# Side-chain requirements of a minibinder for a Mor transcription activator domain

A binder at this site had to cover nonpolar helical surface while accommodating charged side chains and loop backbone groups, which are costly to strip of water without a replacement partner. The target was a Mor transcription activator domain-containing protein from Roseobacteraceae. All structures and binding outcomes here were predictions, with no experimental affinity measurements behind them.

Target sequence: MSHLPDNPTPDRPPAPEARPAIRYPRHPAHLDPYIEVLGPELAVSFLVMFGGAPLYFPDDPMGRSSAEHLIGAVRLRELGQRMPSNRVAIPMPKNWLIRALHAEGLSMPQICRTLKTSHSNVKRTLREARQGRYDD

Starting binder sequence: EETEEERQERIFKERRRAVAVIIAALEANRLARAASGEAPSPNSPTEEDFRRFYSFMDWVFSQ

The two are predicted to dock like this:
């Protein structure tokens, strides 16, 4: 059994290297209420969960909805205040979501399954982002 | 053949599970940044938000 060379141990472990914050792509203007109220991280989850379907925004959430379970009563009320009515068709911005999920570190298969879109569509969208199409 | 109600249930279940994957990725990033001493940005999910996410995942998988 060979003995490995000694590595000096510092008095305290060195801090891990800083991990960069997730850089979210520029979003289209119609997403402003979602991004401004929720922040980009929660907005991605919210849009994946509810996109493409109508959602009810109660004045006084009572703890029963999937939306309240995901974003909490405070943000649900605040988001509802930004809506044109109490029942709103939630957008499903697939091109932005592809780029955002990629920025969050999801794999190509995960993105395809999450958004129910083709591998070729995801590849094309990400290639166009690298070419500056979306000003990300 | 799948009814419309069964189809909506399947879609909703799939979306809940997809959101769980997204939340796990956000949690991993948050923990890595905290380990390096980085402060969270002002609109990032807070510790309370992640507690709600765990509660959300429990709720999802109890359905």
């Amino acid at each position: 059994m060979s003995h490995l060379p000694d590595n000096p141990t510092p008095d305290r472990p060195p801090a891990p290297e800083a991990r960069p914050a997730i850089r979210y792509p520029r979003h289209p203007a119609h997403l402003d209420p979602y991004i401004e109220v929720l922040g980009p991280e929660l907005a991605v989850s919210f849009l994946v969960m509810f996109g493409g379907a109508p959602l009810y925004f109660p004045d006084d959430p009572m703890g029963r909805s999937s939306a309240e379970h995901l974003i909490g009563a405070v943000r649900l009320r605040e988001l509802g205040q930004r809506m044109p009515s109490n029942r709103v068709a939630i957008p499903m911005p697939k091109n932005w979501l592809i780029r955002a999920l990629h920025a969050e570190g999801l794999s190509m298969p995960q993105i395809c399954r999450t958004l129910k879109t083709s591998h070729s569509n995801v590849k094309r969208t990400l290639r166009e982002a690298r070419q500056g199409r979306y000003d990300d | 053949e799948e009814t419309e109600e069964e189809r909506q249930e399947r879609i909703f279940k799939e979306r809940r599970r997809a959101v769980a994957v997204i939340i796990a990725a956000l949690e991993a990033n948050r923990l890595a940044r905290a380990a390096s001493g980085e402060a969270p940005s002002p609109n990032s999910p807070t510790e309370e938000d992640f507690r709600r996410f765990y509660s959300f995942m429990d709720w999802v998988f109890s359905q």

The 63-residue binder met the target through two helices and their connecting loop. Each mutant was built from and compared with the working design, the best one up to that point. Substitutions always refer to the binder, and the contact partners named belong to the target.

## Helix 1 and the rim of the site

Mutant 1 combined A25→R in helix 1 with D49→E in helix 2. A25 had only grazed target E104 and L106, while D49 formed a salt bridge with R75. The pair ranked lower and was discarded. R25 hydrogen-bonded to the backbone of E104 and G105, and E49 kept the salt bridge, so the new contacts offered no clear explanation.

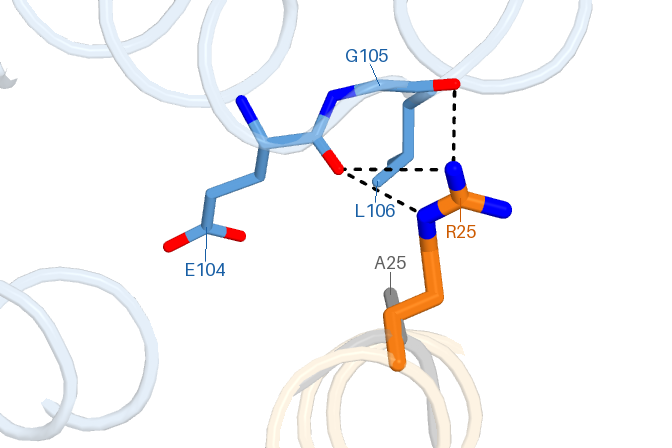
A25→R beside target E104, G105 and L106, with the old side chain in gray, the new one in orange and target residues in blue. Each close-up shows one of several predicted models, with close polar atoms joined by dashes; the text goes by what most predictions agree on, which may be fewer bonds.

Mutant 2 carried N29→R in helix 1, where asparagine had rested against target I22, and E38→L in the loop, where glutamate had touched target A18. Predicted affinity rose sharply, and this became the working design. R29 lay along target R19 and I22, despite the former's like charge, and hydrogen-bonded to the P20 backbone. L38 made little contact, while binder R52 gained backbone hydrogen bonds to H69 and L70. Neither substitution could be credited separately.

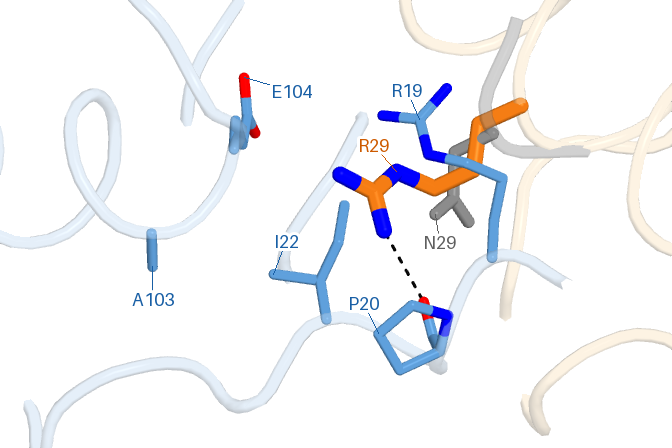
N29→R with target R19, P20 and I22.

In mutant 3, A25→R was made alone, replacing an alanine that now had no steady partner. Predicted binding was improved, and the substitution was kept. R25 lay against target L106 and hydrogen-bonded to the E104 and G105 backbone, suggesting that a long side chain could use a loop beyond alanine's reach.

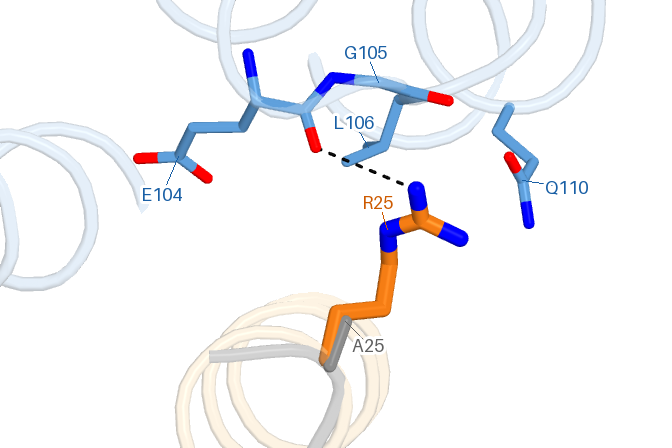
A25→R near target E104, G105 and L106.

## The connecting loop and the start of helix 2

Mutant 4 introduced P45→R at a loop proline that had packed against target E41 and L42. It came out far behind in the prediction. R45 formed a salt bridge with E41 but gave up the L42 contact. The ion pair probably could not compensate for the loss of proline's compact ring and backbone restraint.

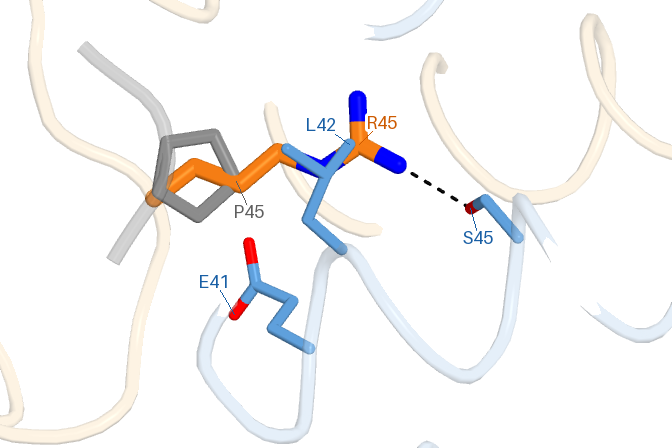
P45→R with target E41, L42 and S45.

Mutant 5 isolated D49→E, lengthening the acid paired with target R75. Predicted affinity fell steeply, although the salt bridge survived. Binder F12 lost its contacts with M49 and S66, hinting that the extra methylene altered how the binder sat. This substitution may also have masked the benefit of R25 in mutant 1.

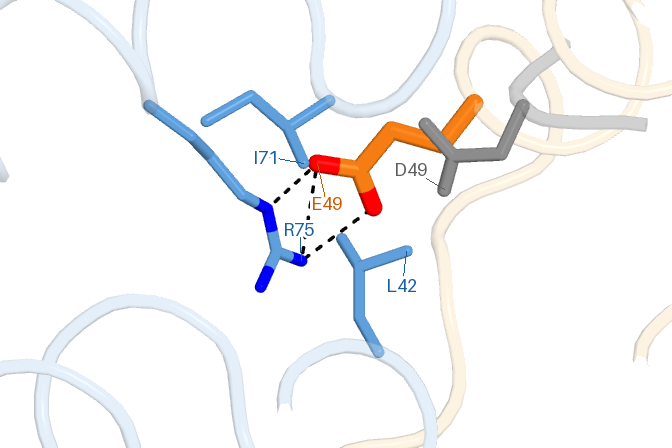
D49→E beside target L42, I71 and R75.

Mutant 6 joined R16→L in helix 1 with S41→P and S44→A in the loop. R16 had only brushed target M49, and the serines had made marginal contacts around E41. The mutant ranked higher, and all three substitutions entered the working design. L16 packed against M49, a natural nonpolar pairing, and binder N43 gained a hydrogen bond to the V37 backbone. P41 and A44 stayed peripheral but may have shaped the loop; the individual contributions were unresolved.

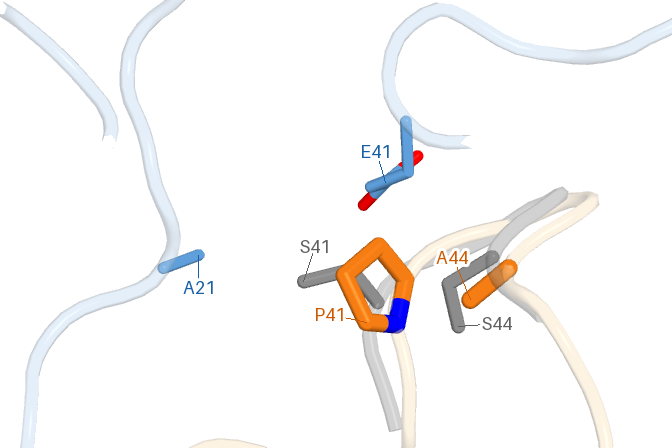
S44→A and S41→P near target A21 and E41.

Mutant 7 comprised S36→A, P45→M and D49→E, whose original residues had touched target A18, E41 with L42, and R75, respectively. The combination was predicted to impair binding. A36 lost its partner, M45 preserved the proline's contacts and added a backbone hydrogen bond to E41, and E49 still paired with R75. Glutamate was a plausible contributor, given its earlier result alone.

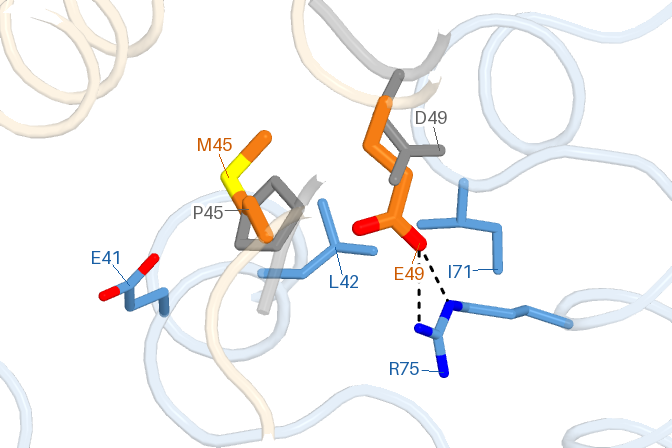
P45→M and D49→E with target E41, L42, I71 and R75.

## The faces of the two helices

Mutant 8 made the substitution L16→I against target M49. Predicted binding was essentially unchanged, and leucine stayed. Isoleucine covered the same methionine, suggesting that either aliphatic shape suited this spot.

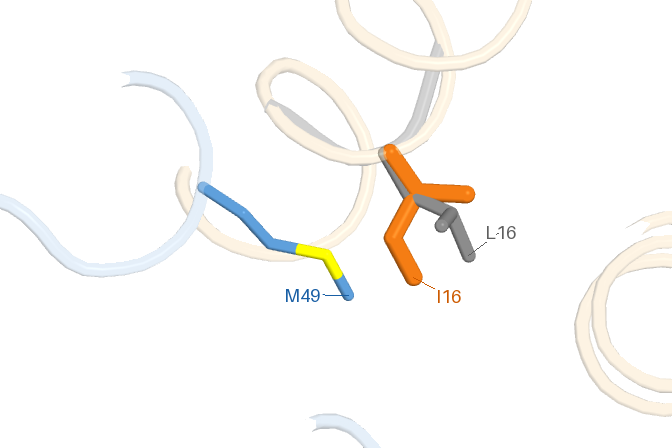
L16→I beside target M49.

Mutant 9 paired R15→I with R52→I. R15 had hydrogen-bonded to the target backbone at V48, M49 and G51, and R52 to that at E68, H69 and L70. The mutant ranked far lower and adopted a different pose, with I15 scarcely reaching M49 and I52 lacking any steady partner. Isoleucine's side chain cannot donate hydrogen bonds, so the loss of one or both anchors likely displaced the binder.

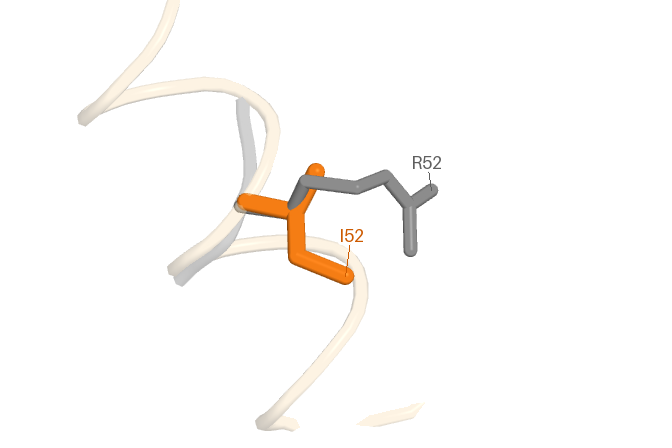
R52→I, with the old binder laid onto the new pose and no target residue close enough to be drawn.

In mutant 10, I22→G replaced a helix 1 residue packed against target V48 and L101, and R52→Q replaced the arginine bonded to the E68–L70 backbone. Predicted binding was greatly reduced, and the pose shifted. G22 barely met S45, Q52 touched only H69, and binder R25 lost its backbone hydrogen bonds. Lost hydrophobic packing, glycine's poor helix propensity and glutamine's shorter reach could each have contributed.

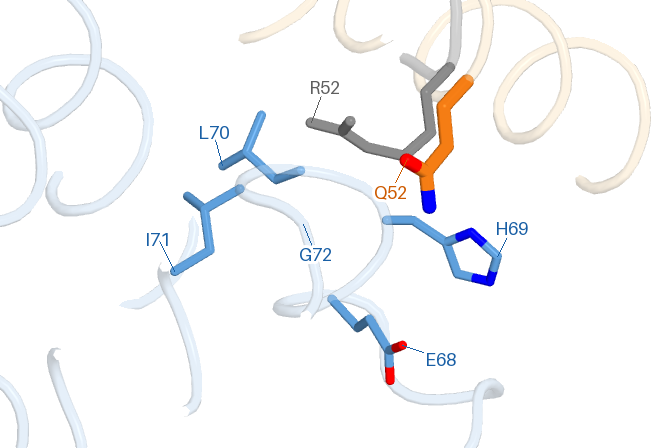
R52→Q near target E68, H69 and L70.

Mutant 11 combined A18→Q, at a helix 1 contact with target T114, and D49→A, at the salt bridge with R75. It came out behind in the prediction. Q18 hydrogen-bonded to T114 and reached R113, but A49 had no stable contact. The missing ion pair may have outweighed any gain at position 18.

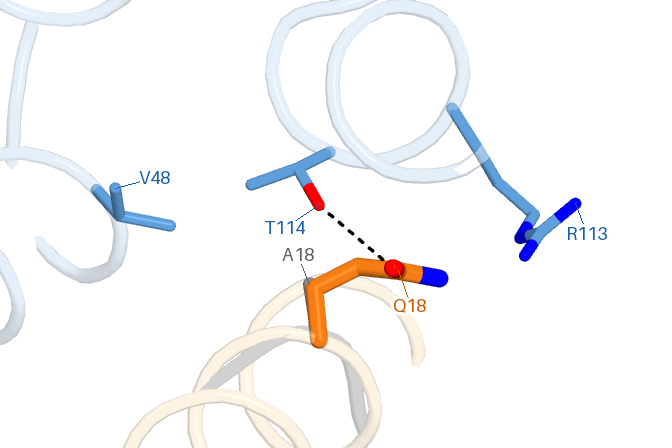
A18→Q with target V48, R113 and T114.

Mutant 12, F12→Y, added a hydroxyl to the helix 1 ring lying on target M49 and S66. It ranked about level with the working design and was not adopted. Y12 retained the packing and hydrogen-bonded to S66, perhaps merely replacing a bond to water.

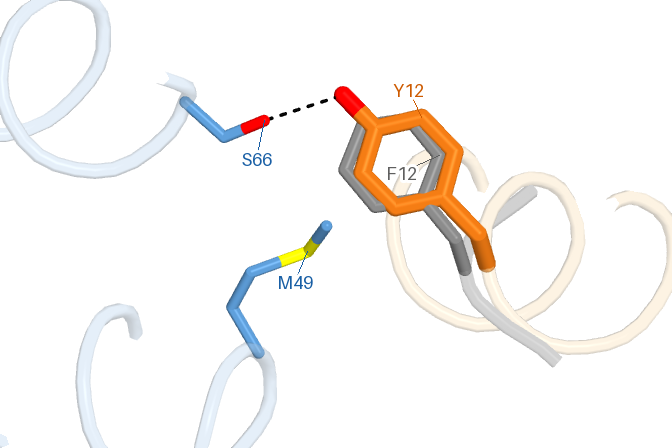
F12→Y against target M49 and S66.

## The loop and the surrounding contacts

Mutant 13 paired the reversion R29→N with N43→S in the loop. R29 had contacted target R19, P20 and I22, while N43 had bonded to the V37 backbone and touched G39. Predicted affinity hardly moved, and the working design was retained. N29 made only faint contacts, and S43 hydrogen-bonded to E41 instead. Either the substitutions offset each other or R29 mattered less than its contacts implied.

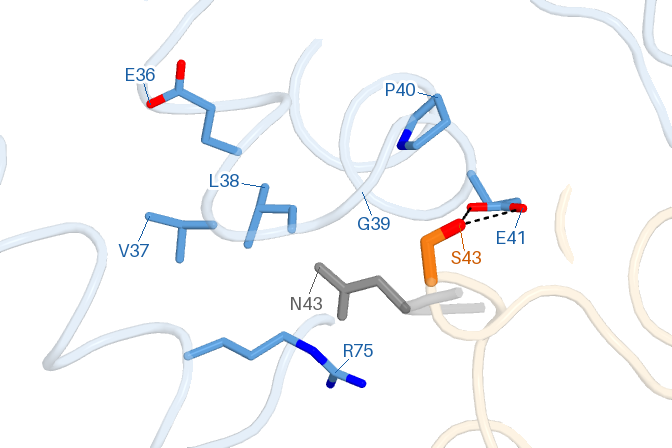
N43→S near target V37, G39 and E41.

Mutant 14 placed P45→K at the proline packed on target E41 and L42. Predicted affinity fell markedly. K45 still touched L42 and formed hydrogen bonds with E41, through backbone, and with S45, but binder N43 lost its bond to V37. As with arginine, new polar contacts apparently could not replace proline's fit and rigidity.

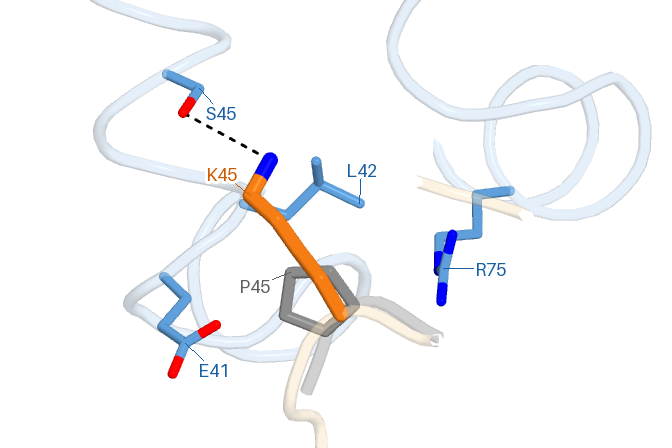
P45→K with target E41, L42 and S45.

In mutant 15, R25→K replaced the arginine bonded to the target's E104 and G105 backbone. Predicted binding stayed about the same, and arginine remained. K25 lacked those hydrogen bonds yet still lay against G105 and L106, so packing by a long side chain probably mattered more than the guanidinium group.

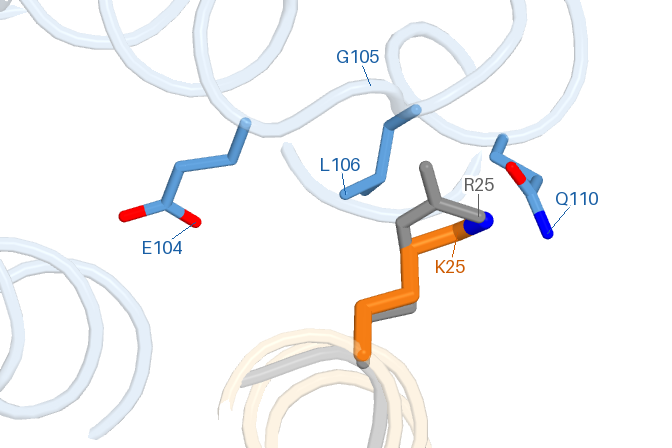
R25→K beside target E104, G105 and L106.

Mutant 16, D49→L, exchanged the partner of target R75 for a nonpolar residue of similar size. It ranked lower. L49 packed against L42, but the salt bridge was gone, as was the contact between binder P45 and L42. Together with the glutamate result, this suggested that both charge and short length mattered.

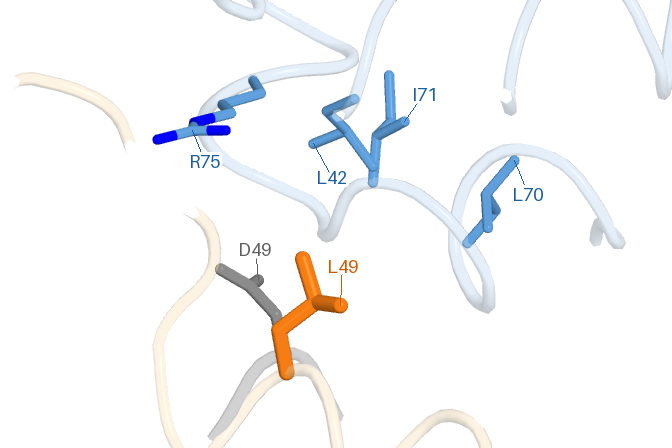
D49→L among target L42, L70, I71 and R75.

Mutant 17 carried F12→M, D49→N and F56→M. F12 had covered target M49 and S66, D49 had paired with R75, and F56 in helix 2 had rested on S66 and H69. Predicted binding was reduced. M56 kept its contacts, whereas M12 and N49 only skimmed the surface. Loss of the ring at position 12 or the charge at 49 seemed the likelier cause, though neither was isolated.

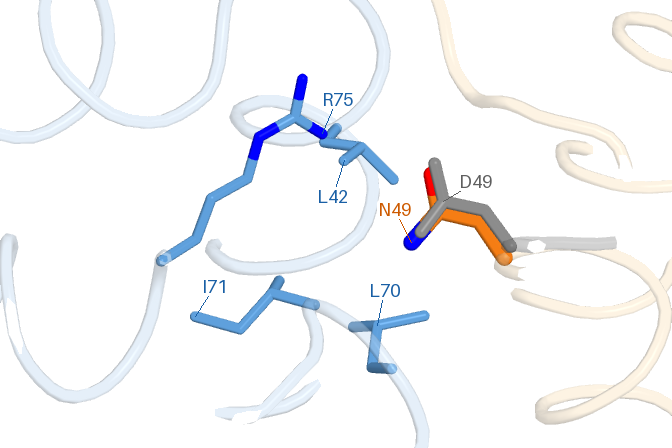
D49→N near target L42, L70, I71 and R75.

Mutant 18 brought together I23→P, R33→K and P45→L. In helix 1, I23 had lightly touched target L42, S45 and L70, and R33 had bonded to the R19 backbone and lain against A21; P45 had packed on E41 and L42. The mutant ranked far lower, and no reliable binding pose emerged. A mid-helix proline could have disrupted the fold, although the other substitutions might have shared the blame.

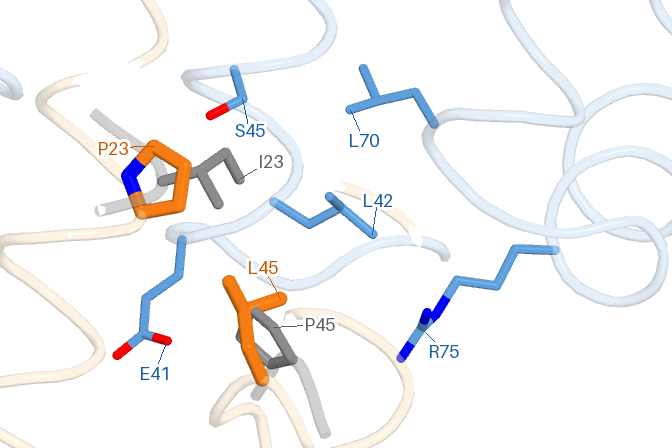
P45→L and I23→P with target E41, L42, S45 and L70.

Mutant 19 combined R33→W and R52→N, replacing arginines bonded to the target backbone at R19 and at E68–L70. The pair was predicted to impair binding. W33 barely reached R19 and A21, and N52 just brushed H69. Neither reproduced the backbone hydrogen bonds, which probably accounted for the decline.

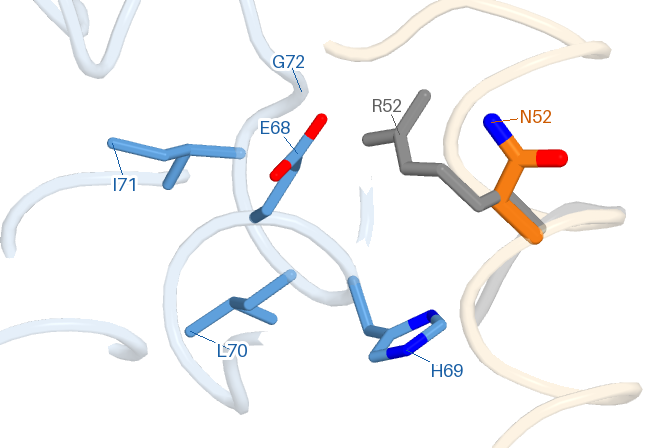
R52→N near target E68, H69 and L70.

## The complete interface

The best design overall was mutant 6, which carried R16→L, A25→R, N29→R, E38→L, S41→P and S44→A. It ranked far above the starting design, with a confidently predicted interface.

Final binder sequence: EETEEERQERIFKERLRAVAVIIARLEARRLARAASGLAPPPNAPTEEDFRRFYSFMDWVFSQ

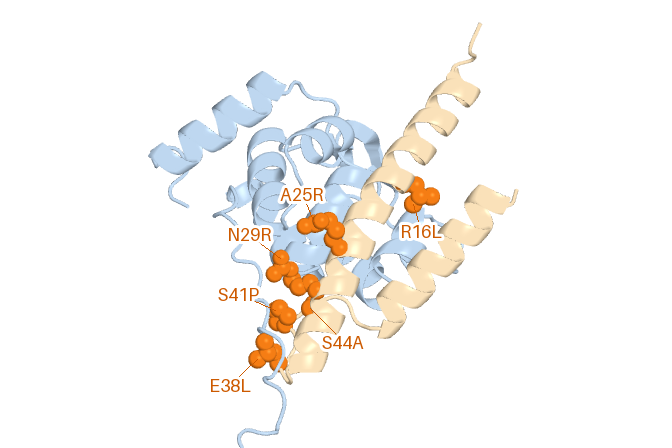
The whole final complex, with the target in pale blue, the binder in pale orange and side chains that differ from the start as orange spheres.

The predictions favored a nonpolar face over target V48, M49, L70 and L101, supplied by binder F12, L16, V19, I22 and F53, with F56 against S66 and H69. Tyrosine served equally at position 12, as did isoleucine at 16. Around this face, the favored design used arginines at binder positions 15, 33 and 52 to engage the target backbone, although these were only replaced alongside other residues. Position 25 suited a long arginine or lysine reaching target G105 and L106, while the need for arginine at 29 remained uncertain.

The clearest predicted preferences were for proline at binder position 45, against target E41 and L42, and aspartate at 49, opposite R75. The predictions argued against long basic residues at 45 and against lengthening or neutralizing the acid at 49, and less directly against glycine or proline in the middle of helix 1. An added hydrogen bond or salt bridge did not by itself ensure better predicted binding.